# Editing a minibinder against a tRNA ligase C-terminal domain

The target is a His/Gly/Thr/Pro-type tRNA ligase C-terminal domain-containing protein from Actinomycetes.

Target sequence: MWPLSVAPFHVAVVPAQTTDDVTAAAEDVYANLAAAGVEVVIDDRAERAGVKFRDVELTGIPYRVTIGRRALAEGMAEVTARATGETEKVPLDAVVAHVRSLVNA

Starting binder sequence: DEAKRMFEEALRLAEEQGDEMMVNYIKLALRLYLHAISDESGPTPEAARRKRERRRRQYERQARKTLRYLRAAQ

Predicted structure:
């Protein structure tokens, strides 16, 4: 894992499914994070979620935001910290602020 | 294609330095970049074009940052 000071991207946004609702929500989170000055990447390839998670985990990117169908139905996204392996459910409208606080900590 | 060129040079340097985590990052970044610039999805052709251009600029910035980091580590 990289310290934040040397990490090229701080956050990876990963849509877990290829359905329009998930991909639109993921694109929105990605765009809002980028607009807030977060070094963010999105993996919106039409690949299985496990493949995308593994690809991101092989890098040193410290945080992952997962947009999945079930959490999205609750208006939530999942934020995973690489350092701890812990995942939090965060409301979609709070994701940007939450992630910014993690990256700047 | 400037971002592609910079990522390819960065990959070469990361491999020479034996930095496996950076190698994995650069390979992923290059795959995602190539996907992003070919992506035609969006509500209108203009929206899709703007999306591709935003991502191109972001990847160019990241490729420069990565290449600069690897050159300084030589």
């Amino acid at each position: 894992m990289w310290p934040l000071s040397v990490a090229p991207f701080h956050v990876a946004v990963v849509p877990a499914q290829t359905t329009d609702d998930v991909t639109a929500a993921a694109e929105d989170v990605y765009a809002n994070l980028a607009a807030a000055g977060v070094e963010v990447v999105i993996d919106d390839r039409a690949e299985r979620a496990g493949v995308k998670f593994r690809d991101v985990e092989l890098t040193g990117i410290p945080y992952r935001v997962t947009i999945g169908r079930r959490a999205l139905a609750e208006g939530m996204a999942e934020v995973t910290a690489r350092a701890t392996g812990e995942t939090e459910k965060v409301p979609l409208d709070a994701v940007v602020a939450h992630v910014r606080s993690l990256v700047n900590a | 294609d400037e971002a592609k060129r910079m990522f390819e040079e960065a990959l070469r340097l990361a491999e020479e330095q034996g930095d496996e985590m950076m190698v994995n990052y650069i390979k992923l970044a290059l795959r995602l970049y190539l996907h992003a610039i070919s992506d035609e999805s969006g509500p209108t052709p203009e929206a899709a074009r703007r999306k591709r251009e935003r991502r191109r600029r972001q990847y160019e910035r990241q490729a420069r940052k990565t290449l600069r980091y690897l050159r300084a580590a030589q």

All structures and binding effects here are computed, and none is measured.

## 1. Y25S + H35S + R55D + Q62N

Is Y25S + H35S + R55D + Q62N worth making in the starting binder?

Probably not; binding is predicted to fall. On the binder's second helix, Ser25 loses tyrosine's contacts with target Pro8 and Phe9, and Ser35 gives up histidine's hold on target Asp44 and Arg45. On the third helix, Asp55 forfeits salt bridges to target Glu27 and Asp44, while Asn62 drops a hydrogen bond to target Glu39. Any of these losses could contribute.

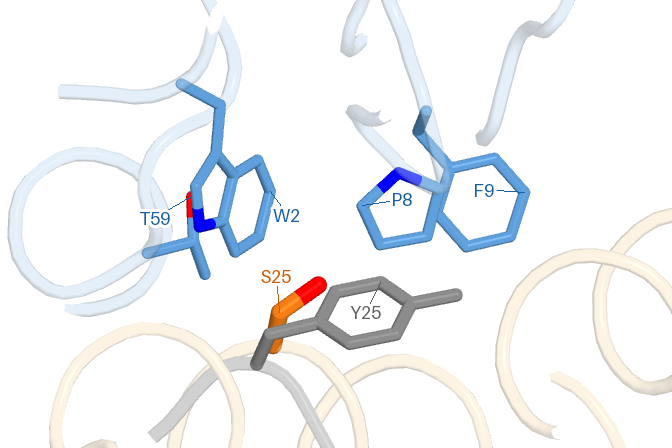
Y25S, with the old side chain in gray, the new one in orange, and target Trp2, Pro8, Phe9 and Thr59 in blue. In every panel, a dashed line is a polar contact in that particular model; a bond that most other predictions lack is treated as absent in the text.

## 2. Y59F

Compared with the current lead, still the starting binder, does Y59F improve binding?

Yes, predicted binding improves. Binder residue 59, on the third helix, rests against target Phe9 and Val41 with either ring. The contacts do not explain the gain, though a hydroxyl with no hydrogen-bond partner on the target may be a burden in this nonpolar spot. The edit is carried forward.

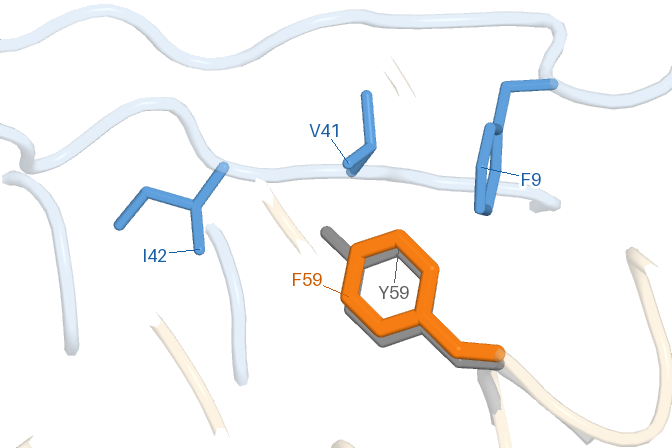
Y59F beside target Phe9, Val41 and Ile42.

## 3. M21K + R31N + L32Q + Y69L

What effect does M21K + R31N + L32Q + Y69L have on binding?

The prediction is strongly unfavourable. No reliable bound arrangement emerges, so only the old contacts can be read. Binder Met21 lies against target Met1, Trp2, Thr59 and Gly60, and binder Arg31 pairs with target Asp55. The binder's Leu32 meets target Asp43 and Arg45, and its Tyr69 meets target Val6. Making two nonpolar contact residues polar may be costly, but no edit is isolated.

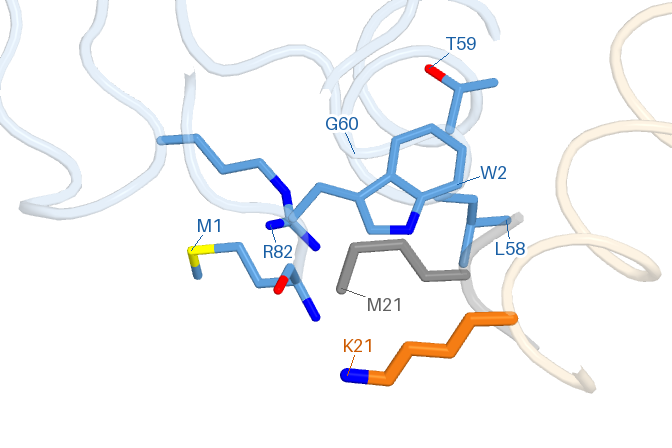
M21K with target Met1, Trp2, Thr59 and Gly60.

## 4. N24V + Y25W + R61D + K65L

What does N24V + Y25W + R61D + K65L do to affinity?

It sharply reduces predicted affinity. Binder Trp25 reaches the same target residues as tyrosine, but Val24 cannot replace asparagine's hydrogen bond to the target's Leu58 backbone. Binder Asp61 loses the salt bridge to target Glu39, and Leu65 loses lysine's faint contact with target Ala7 and Pro8. Unedited binder Leu28 also leaves target Val56, which may mean the second helix sits less snugly.

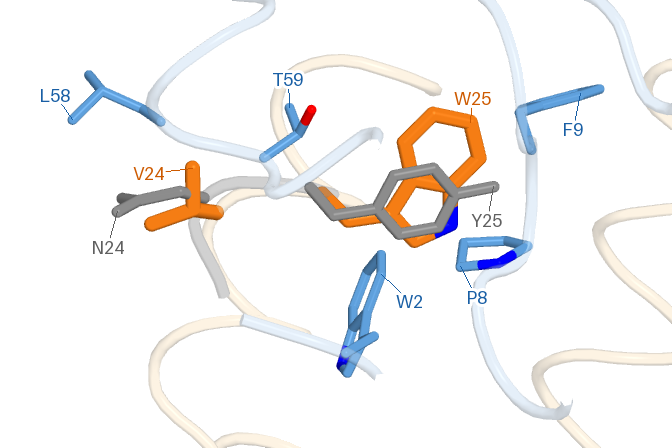
Y25W and N24V near target Trp2, Pro8, Phe9, Leu58 and Thr59.

## 5. L28I + R55F + Q58N + Q62M

What happens to binding if L28I + R55F + Q58N + Q62M is introduced?

Predicted binding decreases steeply. Binder Ile28, branched closer to the backbone than leucine, misses target Val56. Binder Phe55 lies against target Tyr30 and Ile42 but cannot form arginine's salt bridges, although binder Lys51 takes these up. The binder's Asn58 loses touch with target Phe9, and its Met62 gives up hydrogen bonds to target Pro8 and Glu39. The new nonpolar contact apparently fails to repay these losses.

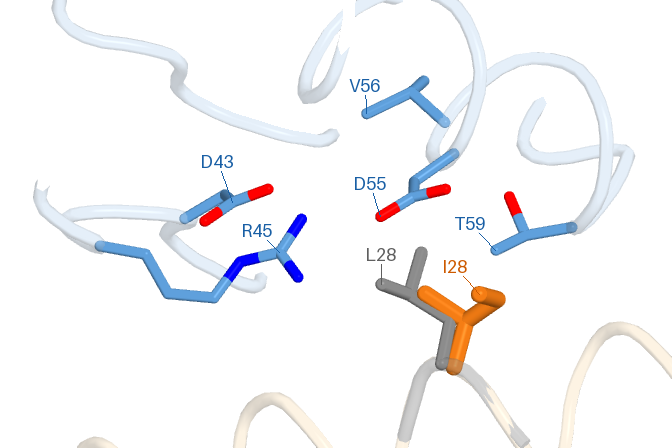
L28I with target Asp55, Val56 and Thr59.

## 6. Y25K + R31G + R55Y + K65I

How would you describe the binding outcome of Y25K + R31G + R55Y + K65I?

Binding is predicted to be severely impaired, and the complex cannot be modelled with confidence. The edits remove the binder's Tyr25 ring from target Trp2, Pro8, Phe9 and Thr59, and both arginines' salt bridges to target acids. Glycine may also loosen the second helix. Binder Lys65 has little contact to lose, but the blame cannot be divided.

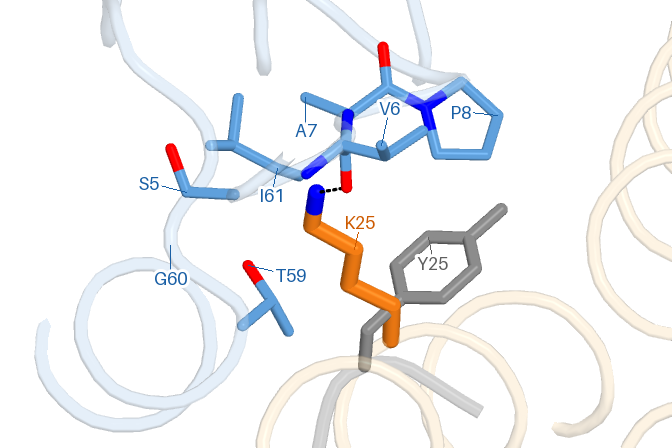
Y25K near target Ala7, Pro8, Thr59 and Ile61.

## 7. F7Y + I26S + Q62D + R68A

Is F7Y + I26S + Q62D + R68A worth trying?

Probably, yes. A large gain in binding is predicted. Binder Asp62 trades glutamine's hydrogen bonds to target Pro8 and Glu39 for one to the target's Phe9 backbone. Binder Tyr7, on the first helix, now grazes target Phe9, while binder positions 26 and 68 make no lasting target contact before or after.

Unedited binder Tyr25 gains its own hydrogen bond to the Phe9 backbone and reaches target Ile61. A better fit around this target loop may explain the gain, though this design cannot credit any one edit. All four enter the current lead.

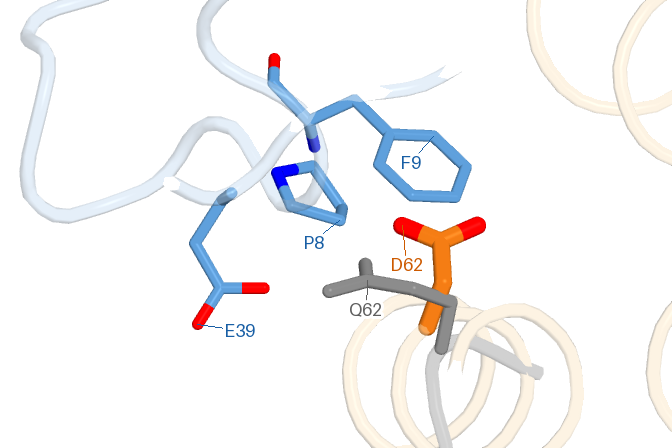
Q62D beside target Pro8, Phe9 and Glu39.

## 8. L32K

Does L32K bind better than the current lead?

No, predicted binding declines drastically, leaving no dependable model of the complex. Binder Leu32, on the second helix, sits against target Asp43 and Arg45. Lysine might seem a good partner for the aspartate, but it also brings positive charge near the arginine and removes a branched nonpolar surface. Either could explain the loss.

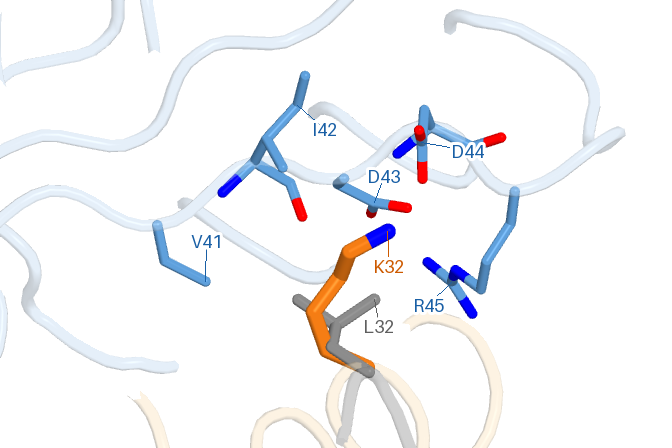
L32K laid onto the earlier design's pose, with target Val41, Asp43, Asp44 and Arg45.

## 9. M21Y

What is the effect of M21Y on binding?

It is very unfavourable in the prediction. Binder Tyr21 keeps methionine's contacts with target Thr59 and Gly60 and adds packing and a backbone hydrogen bond at target Met1. Elsewhere, binder Tyr25 loses its hydrogen bond to target Phe9, and the binder's His35 and Arg55 lose packing against target Asp44 and Tyr30, respectively. The rigid ring may win local contacts by shifting the rest of the binder.

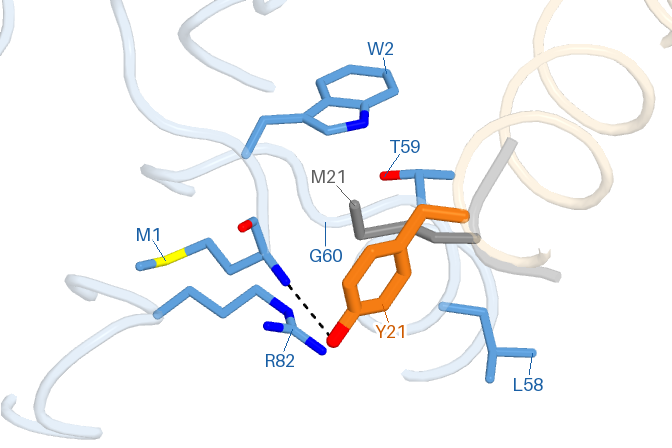
M21Y with target Met1, Trp2, Thr59 and Gly60.

## 10. Y25R + L32W + H35Y + D39K

How does affinity respond to Y25R + L32W + H35Y + D39K?

It is predicted to drop substantially. Binder Arg25 hydrogen-bonds to the target's Thr59 backbone but abandons target Phe9 and Ile61. Binder Trp32 leaves target Arg45 for Val41 and Val56, and binder Tyr35 bonds to the backbone of target Asp44 in place of its side chain. Lys39, in a binder loop, removes a like-charge encounter with that aspartate but gains no partner. Any relief it brings seems outweighed.

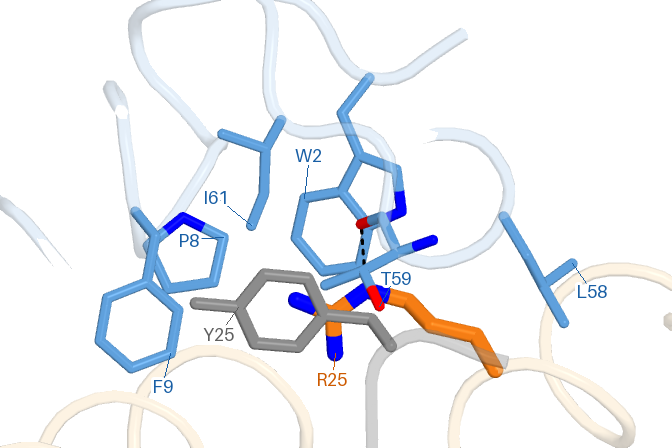
Y25R among target Trp2, Pro8, Phe9, Thr59 and Ile61.

## 11. R61A

If R61A goes into the binder, what happens to binding?

Predicted binding stays about the same. Arg61, on the binder's third helix, forms a salt bridge with target Glu39, while alanine makes no lasting contact. The bridge seems dispensable, perhaps because water competes well for both charges. The current lead keeps arginine.

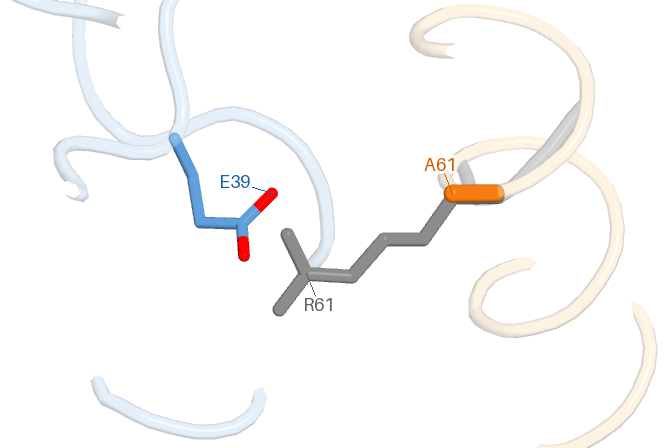
R61A opposite target Glu39.

## 12. Q58A

What is the binding outcome of Q58A?

Improved binding is predicted. In the current lead, Gln58 on the binder's third helix only brushes target Phe9, Tyr30, Ala34, Val38 and Val40. Alanine stays lightly in touch with the first two, and binder Lys51 replaces binder Arg54 in a salt bridge to target Glu27. Alanine favors helices and may spare the cost of holding an unpaired amide against a largely nonpolar patch. The edit joins the current lead.

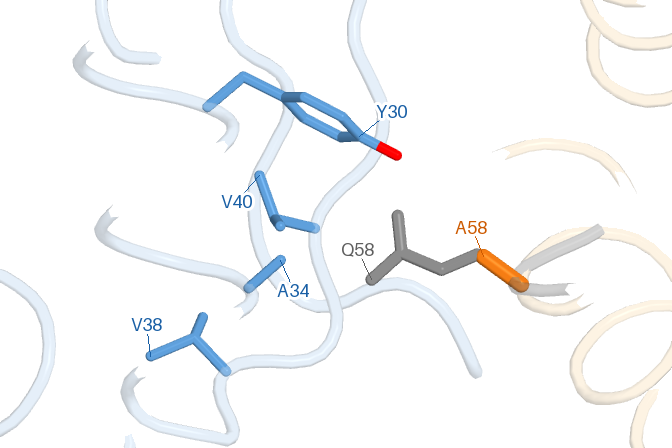
Q58A near target Tyr30, Ala34, Val38 and Val40.

## 13. D62W

Would D62W be worthwhile?

Probably not; a large fall in binding is predicted. Binder Trp62 spreads over target Ala7, Pro8, Phe9 and Thr59, but loses aspartate's hydrogen bond to the Phe9 backbone. The binder's Met21 also leaves target Thr59, and its Lys51 leaves target Glu27. A small hydrogen-bond acceptor appears to suit this loop better than a broad ring.

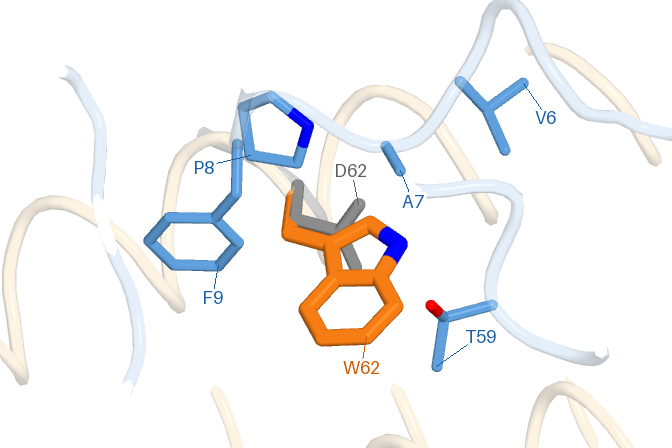
D62W, with the old binder laid onto the new pose, near target Ala7, Pro8, Phe9 and Thr59.

## 14. N24F

Does N24F improve on the current lead?

No, modelled binding declines markedly. Binder Asn24 touches only target Leu58, whereas phenylalanine also covers Asp55 and Thr59 on that target helix. Binder Leu28, one turn away, loses target Val56. The ring may prop the two helices apart, so touching more residues need not mean fitting better.

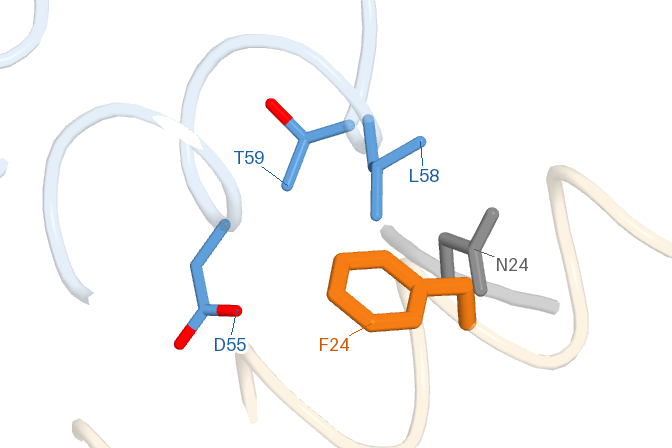
N24F against target Asp55, Leu58 and Thr59.

## 15. Y7F

How does Y7F affect binding?

The predicted effect is highly unfavourable. Removing one hydroxyl ends binder residue 7's slight contact with target Phe9. Binder Tyr25 loses its hydrogen bond to that residue's backbone, and binder Phe59 stops packing against it. This reversal isolates one edit from design 7 and suggests that Tyr7 matters by organizing the binder side chains around target Phe9.

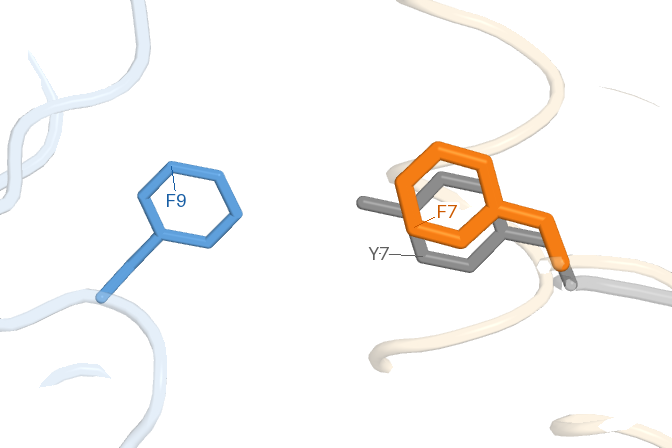
Y7F beside target Phe9.

## 16. Y25D + L28V + L32F + A58F

What does Y25D + L28V + L32F + A58F do to affinity?

It reduces predicted affinity. The binder docks differently, so the new contacts are not simple local swaps. Binder Asp25 leaves tyrosine's site around target Phe9 and only skims target Trp2 and Pro3, while binder Val28 loses target Val56 and Thr59. Binder Phe32 exchanges target Arg45 for Val41, and binder Phe58 lands on target Val6, Ala7 and Pro8. Weaker anchoring of the second helix may underlie the shift.

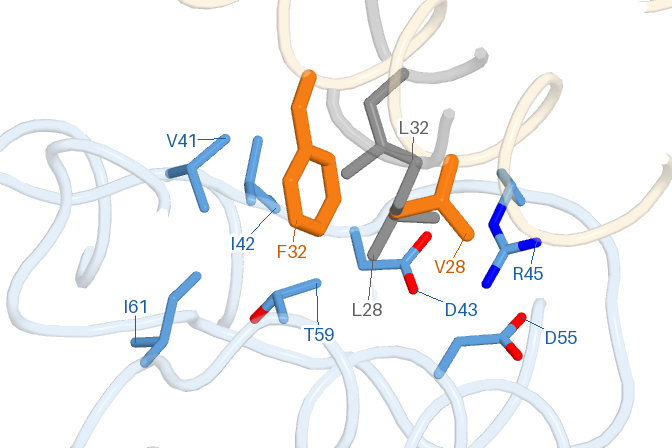
L32F and L28V with target Val41, Asp43, Arg45, Asp55 and Thr59.

## What the target wants

The best design is design 12, which carries F7Y + I26S + Q58A + Y59F + Q62D + R68A. It is predicted to bind far better than the start, with a confidently modelled interface.

Final binder sequence: DEAKRMYEEALRLAEEQGDEMMVNYSKLALRLYLHAISDESGPTPEAARRKRERRRRAFERDARKTLAYLRAAQ

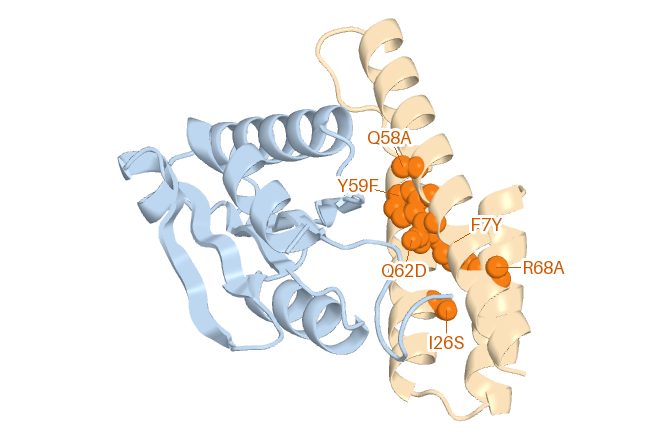
The final complex, with the target in pale blue, the binder in pale orange and the side chains that differ from the start as orange spheres.

The predictions favor a close fit around target Phe9. Binder Tyr25 and Asp62 hydrogen-bond to its backbone, Phe59 supplies a nonpolar ring, and Tyr7 appears to support the arrangement. Nearby, binder position 58 does better with alanine than glutamine.

On the binder's second helix, they favor flexible Met21, small Asn24 and nonpolar Leu32. They also support keeping binder Leu28 against target Val56, His35 at target Asp44, and Arg55 between target Glu27 and Asp44, although these three, like Tyr25, are changed only in combinations. Binder Arg61 appears optional.

The edits to avoid are large rings at binder positions 21, 24 and 62, lysine at 32, and loss of the Tyr7 hydroxyl. Extra contacts bring no predicted benefit in these designs when they come at the expense of the fit at target Phe9, Val56 or Thr59.